# Designing a nanobody against a Rap1a immunity protein

The target was a Rap1a immunity protein domain-containing protein from Methylobacteriaceae.

Target sequence: MMKPTAALLFLGLAVPAQAQVTKIVGIGASPCSRFNQDIGEAPAKERDYLAWAQGFMSGALIRAPEGVDGGLDLTPSSMPLNAQADFLRSFCTKRPDLDFMDAVHALYRHLRTLQTL

Starting nanobody, numbered sequentially along its chain: EVQLVESGGGLVQPGGSLRLSCAASRFDFDYYDMYWVRQAPGKGLEWVSEILWFGGTTKYPDSVKGRFTISRDNAKNTLYLQMNSLRPEDTAVYYCAARSPRRLFPSPDNFDYRGQGTLVTVSS

Predicted complex (target, then binder):
Amino acid sequence: MMKPTAALLFLGLAVPAQAQVTKIVGIGASPCSRFNQDIGEAPAKERDYLAWAQGFMSGALIRAPEGVDGGLDLTPSSMPLNAQADFLRSFCTKRPDLDFMDAVHALYRHLRTLQTL
Amino acid sequence: EVQLVESGGGLVQPGGSLRLSCAASRFDFDYYDMYWVRQAPGKGLEWVSEILWFGGTTKYPDSVKGRFTISRDNAKNTLYLQMNSLRPEDTAVYYCAARSPRRLFPSPDNFDYRGQGTLVTVSS
């Protein structure tokens, strides 16, 4: 006959680890390999991905903690939208195993670094 | 478990140079932003260099800009710090540190991993 202690082990380990995964929705949740294929087959689709990226970064900026990224320019003259698109393509070419959202994270952090020169 | 092991510290005269190395293992080194931070005797941690995993952008505070150069070799899982024109004020324990690029809003002194450090003493 199993003791109640074994039931406590199952309850403690299963739930919190599974609940930590944040679900990302929309075209930006695609793997980089899918982004690469999409823009190779239909280059105009890149605008959808870039729009998603801008929405993600704007949303992150709105929710930034107080005193963090204040006044961050998401389209600085040093990195206009076409250069940002080049950044995202380069990321996904280098790491097709990662998600497009990971490229957008990298872009956001890169823009932050440019601002804090 | 993740390991960051610093080496190359030692005693050097003012104006001298040292090259620090940090051997990384058991994590996806290619995917992490890498840092050197230092702690002088009786002081808190000070950021001294940053290199982003993607694009290789580097940043330095004014206190070391132009004298220190961070670099990484992803094939060898190794981070470097070239320190030139060393001053007595550079005396500190130097730590290699890593931070996930998915952390958009990390605490300023919070790294995912940090090594045990290597001592640099600049003294005449």

All structures and binding outcomes here were predicted by computation, not measured.

1. The first variant made the change Y31→D in CDR1. The tyrosine's partners were unknown, because the starting nanobody could not be placed reliably on the target. With Y31→D introduced, predicted affinity rose, and this variant became the incumbent. D31 formed a salt bridge with R95 in a target loop, a pairing of opposite charges that probably helped anchor the binder.

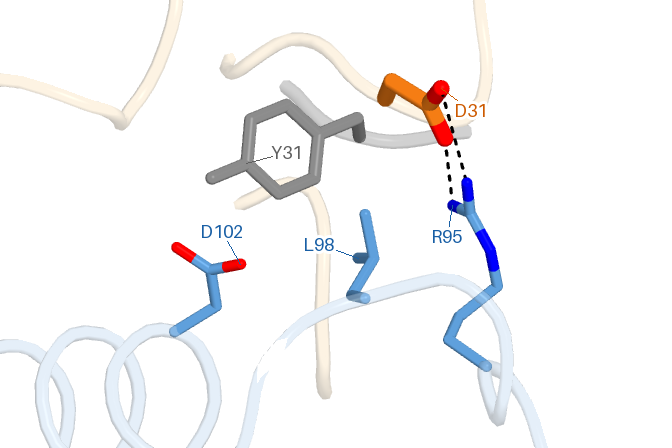
Y31→D, with the old side chain gray, the new one orange, and target R95, L98 and D102 blue. Only one of the repeated predictions is pictured each time, with dashes for its possible hydrogen bonds; the description keeps to bonds found in a majority of the models.

2. G55→S/F105→Y altered CDR2 and CDR3. G55 had no stable partner, while F105 lay against target A64, P65, V68, Y108 and R112. The prediction: a far better binder, and the new incumbent. Both added hydroxyls made hydrogen bonds, S55 to target H110 and Y105 to the backbone of target A60. The pose shifted, bringing binder P106 against target V68 and R112, while binder L52 and L104 stopped packing against target R109. Either hydroxyl, or the shift, could have driven the gain.

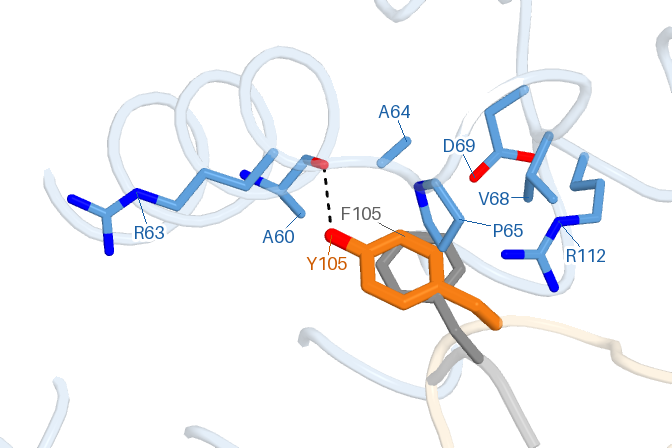
F105→Y beside target A60, A64, P65, V68 and R112.

3. R102→A/P106→A trimmed CDR3, where R102 grazed target D102 and H105, and P106 rested on target V68 and R112. In this variant the modelled interaction was strengthened, and both changes were kept. The alanines made only glancing contact, but binder K59 gained a hydrogen bond to the backbone of target Q115, and binder R99 and the S100 backbone engaged target R109. Binder W53 left target L98. The benefit may have been indirect, letting other residues settle into place.

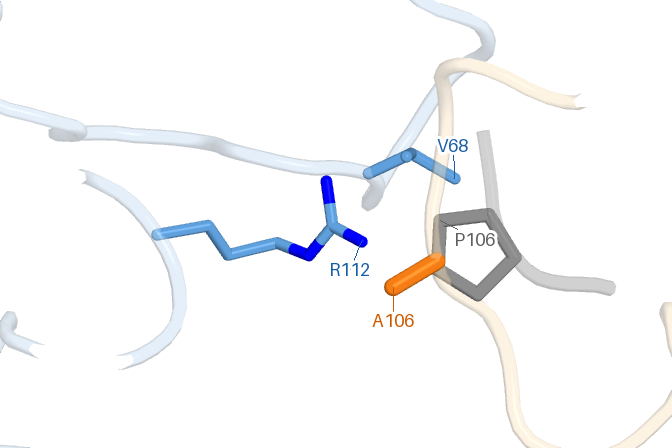
P106→A with target V68 and R112.

4. Next came R99→N/L104→I in CDR3. R99 lay along target R109, while L104 touched target H105 and Y108 and hydrogen-bonded through its backbone to R112. According to the prediction, the pair left the binder about as good at holding the target, and the incumbent stayed. N99 only brushed R109, and I104 lost H105 but kept its other partners. A new hydrogen bond from the backbone of binder A102 to H105 may have compensated.

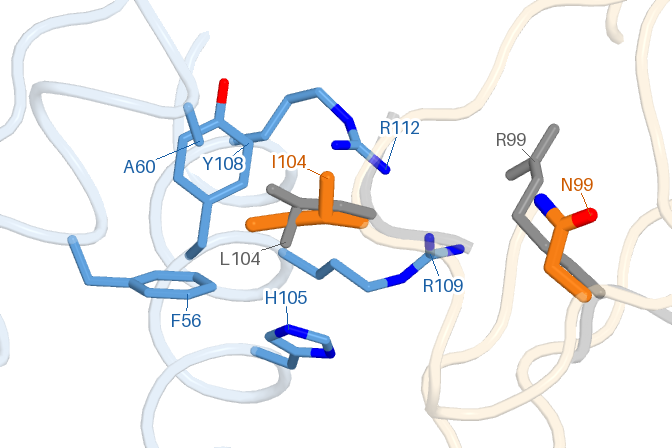
R99→N/L104→I near target H105, Y108, R109 and R112.

5. D31→E/S100→I lengthened the acid paired with target R95 and replaced the CDR3 serine whose backbone bonded to target R109. Computationally, this binder compared unfavorably with the incumbent and was dropped. E31 kept the salt bridge, but I100 lost the hydrogen bond, and binder R99 came off R109. That suggested trouble with the branched isoleucine, though neither change was tested alone.

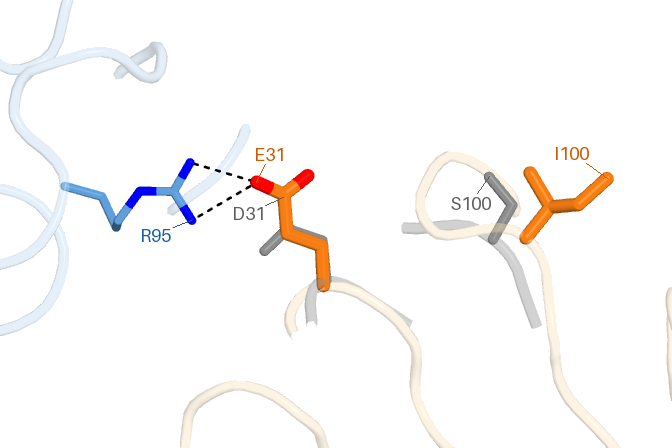
D31→E/S100→I, with target R95 drawn.

6. F54→W enlarged a CDR2 ring that sat against F87, F91 and K94 on a target helix. With tryptophan introduced, predicted affinity fell sharply. W54 kept those partners and added target S90 and A106, while binder R99 lost its contact with target R109. Touching more residues did not help, perhaps because the larger ring disturbed the fit nearby.

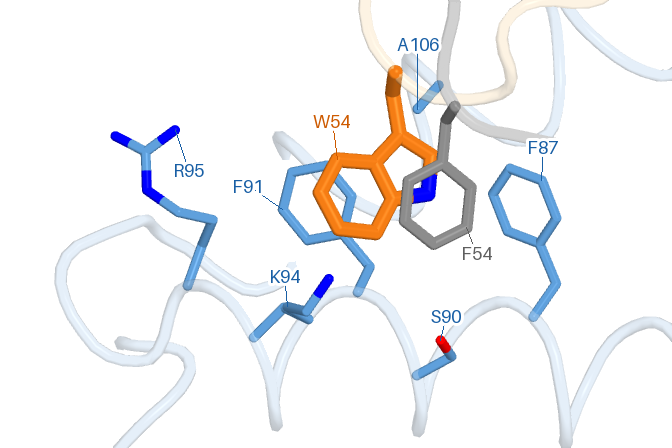
F54→W among target F87, S90, F91, K94 and A106.

7. F54→L/T57→H replaced the same ring along with CDR2's T57, which hydrogen-bonded to target H110 and leaned on T113. The computed result: a far worse binder. No dependable pose emerged. Losing the aromatic packing, the threonine's hydrogen bond or both could have been responsible.

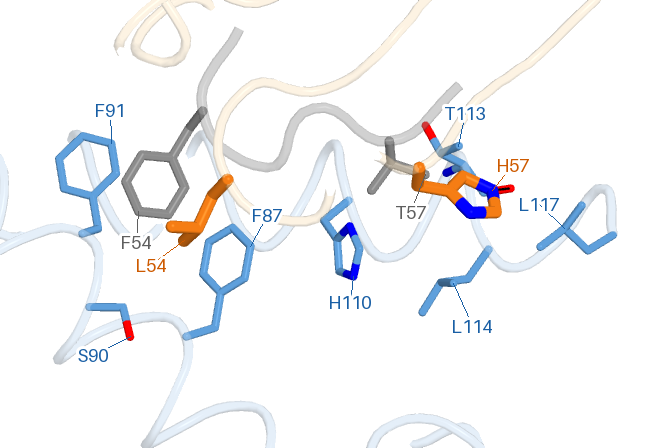
F54→L/T57→H with target F87, F91, H110 and T113.

8. F54→W/Y105→S changed the ring facing target F87, F91 and K94, and the tyrosine that bonded to target A60 and covered A64, P65, V68 and Y108. In this variant the predicted interaction was greatly weakened, and the binder could not be positioned with confidence. Since F54→W was already damaging alone, the serine's share remained unclear.

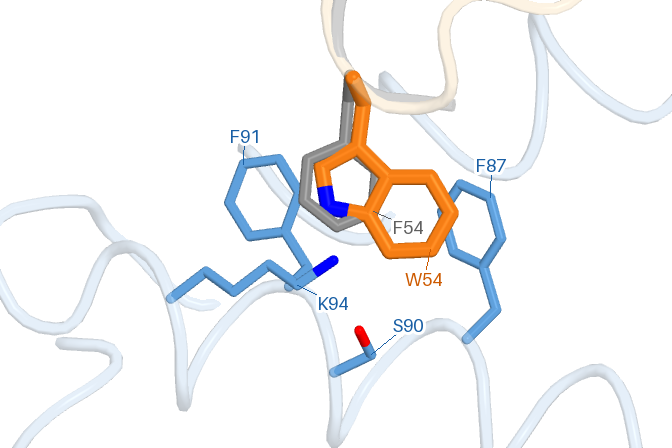
F54→W laid onto the earlier design's pose, beside target F87, S90, F91 and K94.

9. D31→Y/Y105→F restored two starting residues, removing the acid paired with target R95 and the hydroxyl bonded to target A60. According to the prediction, this made the binder much worse at holding the target. Y31 rested on target L98 with no salt bridge, and F105 kept the ring's packing without its hydrogen bond. Contacts from binder L52 to target H110, and from binder R99 and S100 to target R109, also disappeared. The polar links probably mattered, but their contributions could not be separated.

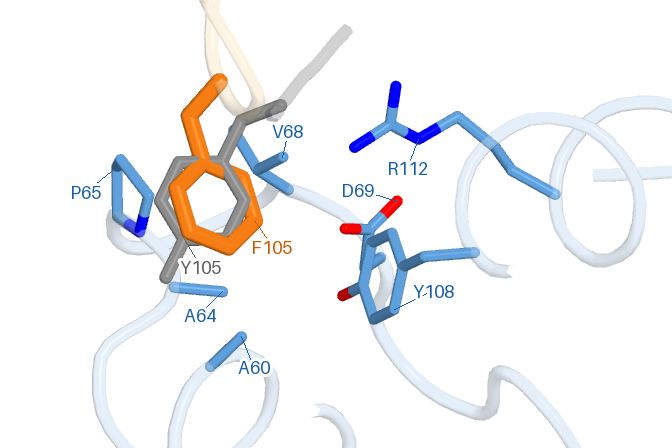
Y105→F against target A60, A64, P65, V68 and Y108.

10. E50→G removed a CDR2 side chain that hydrogen-bonded to target T113. Computationally, the variant bound less favorably than the incumbent. G50 made no lasting contact with the target. The missing bond was the simplest explanation, although glycine might also have loosened the local backbone.

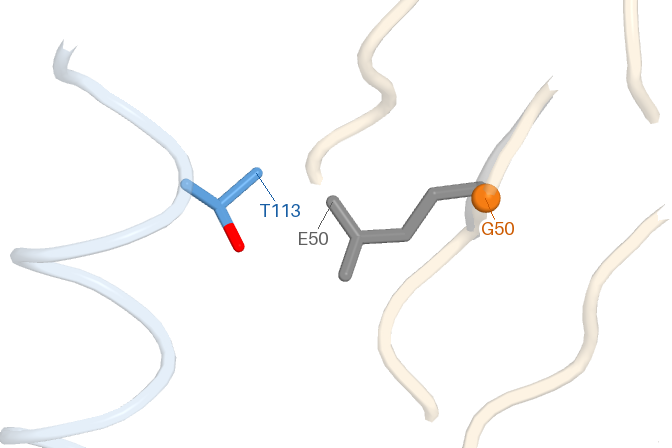
E50→G beside target T113.

11. L52→Y/R103→L changed a CDR2 leucine nestled against target H110 and T113, and a CDR3 arginine whose backbone bonded to target R109. With both introduced, predicted affinity dropped steeply, leaving no trustworthy pose. Tyrosine may have been too bulky for the leucine's place, but an effect of R103→L could not be excluded.

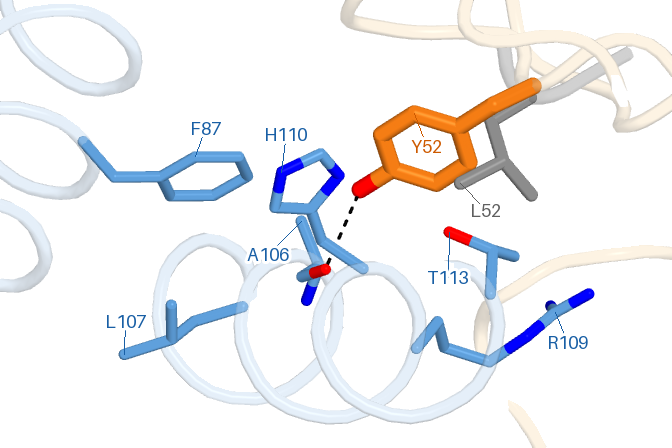
L52→Y near target F87, R109, H110 and T113.

12. L52→V shortened that same leucine at target H110 and T113, with nothing else changed. The prediction: a much worse binder, with no reliable placement. Valine is also hydrophobic, but it branches closer to the backbone, so the position appeared to depend on leucine's reach and shape.

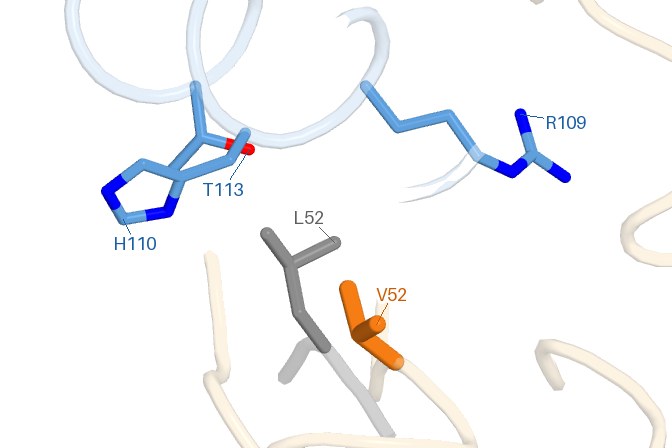
L52→V with target R109, H110 and T113.

13. Y105→E/A106→Y replaced the tyrosine bonded to target A60 and put one next door, where A106 skimmed target V68 and R112. In this variant the modelled interaction was severely weakened. Y106 took over the A60 bond and the packing against target A64, P65 and V68, though not Y108. The backbone of E105 bonded to R112, while binder L104 lost that link. Recreating similar contacts was not enough, possibly because glutamate was poorly suited to this largely nonpolar patch.

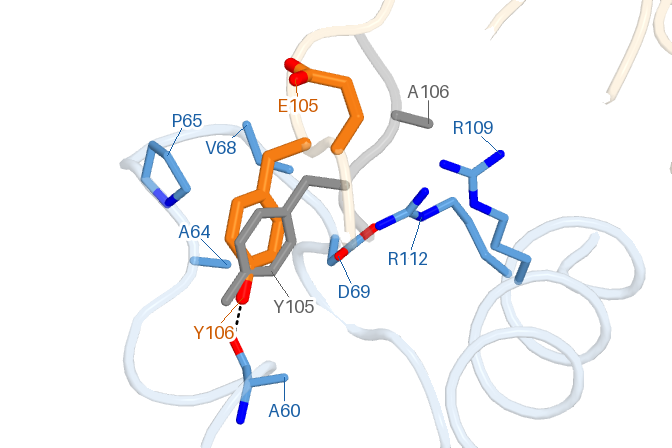
Y105→E/A106→Y beside target A60, A64, P65, V68 and R112.

14. R99→Q removed the positive charge from the side chain lying along target R109. According to the prediction, the binder was about equally good at holding the target, so the incumbent stood. Q99 made the same contact. Together with the earlier asparagine variant, this suggested that the charge at position 99 mattered little.

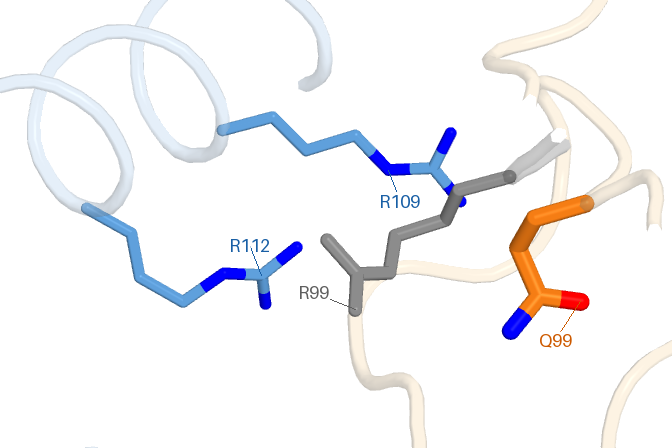
R99→Q near target R109 and R112.

15. D31→G/R103→S changed the residues that made the salt bridge to target R95 and a backbone hydrogen bond to target R109. Computationally, this binder compared unfavorably with the incumbent. G31 had no steady partner, whereas S103 kept the backbone bond, and binder W53 regained target L98. The lost salt bridge was the likelier cause, though the pair did not isolate it.

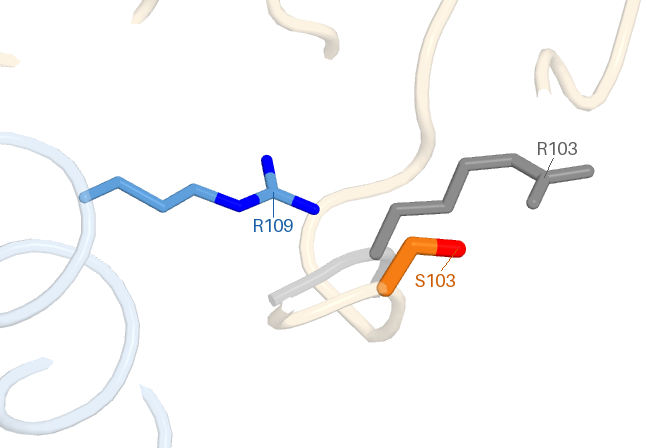
R103→S beside target R109.

16. F54→Q put a polar amide in place of the ring against target F87, F91 and K94. With glutamine introduced, predicted affinity fell a long way, and the binder's position became uncertain. Glutamine probably could not replace a flat, nonpolar surface against the target's phenylalanines.

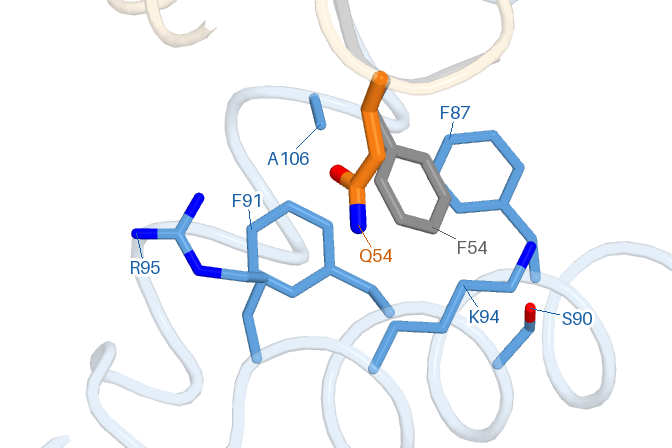
F54→Q laid onto the earlier design's pose, among target F87, S90, F91 and K94.

The best design overall was variant 3, carrying Y31→D/G55→S/R102→A/F105→Y/P106→A. It was predicted to bind far better than the starting nanobody, with moderate confidence in the modelled interface.

Final sequence: EVQLVESGGGLVQPGGSLRLSCAASRFDFDDYDMYWVRQAPGKGLEWVSEILWFSGTTKYPDSVKGRFTISRDNAKNTLYLQMNSLRPEDTAVYYCAARSPARLYASPDNFDYRGQGTLVTVSS

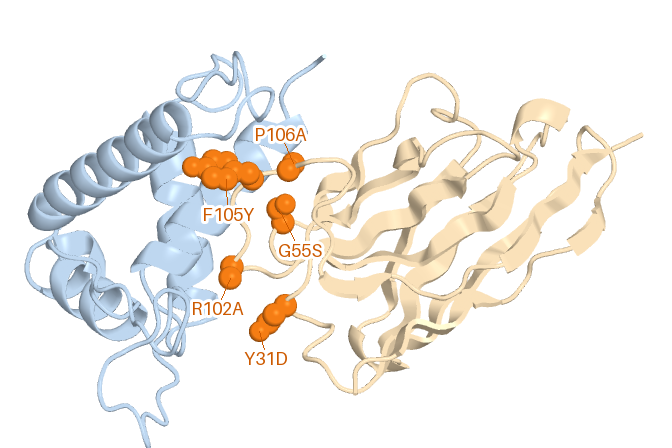
The final complex, with the target pale blue, the binder pale orange, and side chains that differ from the start as orange spheres.

Against this target, the predictions favored closely fitted hydrophobic residues in CDR2: phenylalanine at binder position 54 against target F87, F91 and K94, and leucine at 52 against target H110 and T113. In CDR3 they favored tyrosine at 105, whose ring covered the patch around target A64, P65 and V68 while its hydroxyl reached the A60 backbone.

Polar contacts surrounded these anchors. The favored binder offered acids to the target's arginines, D31 to R95 and the unvaried D33 to R109. It also used E50 to bond with target T113, and the small hydroxyl residues S55 and T57 to bond with target H110. Its CDR3, with alanines at 102 and 106, held target H105, R109 and R112 through backbone hydrogen bonds, and position 99 tolerated neutral amides.

The predictions argued against a larger or polar residue at binder position 54, a shorter one at 52, and removing the side chain at 50. Less directly, the paired changes warned against losing the acid at 31, putting isoleucine at 100, or moving the tyrosine away from 105.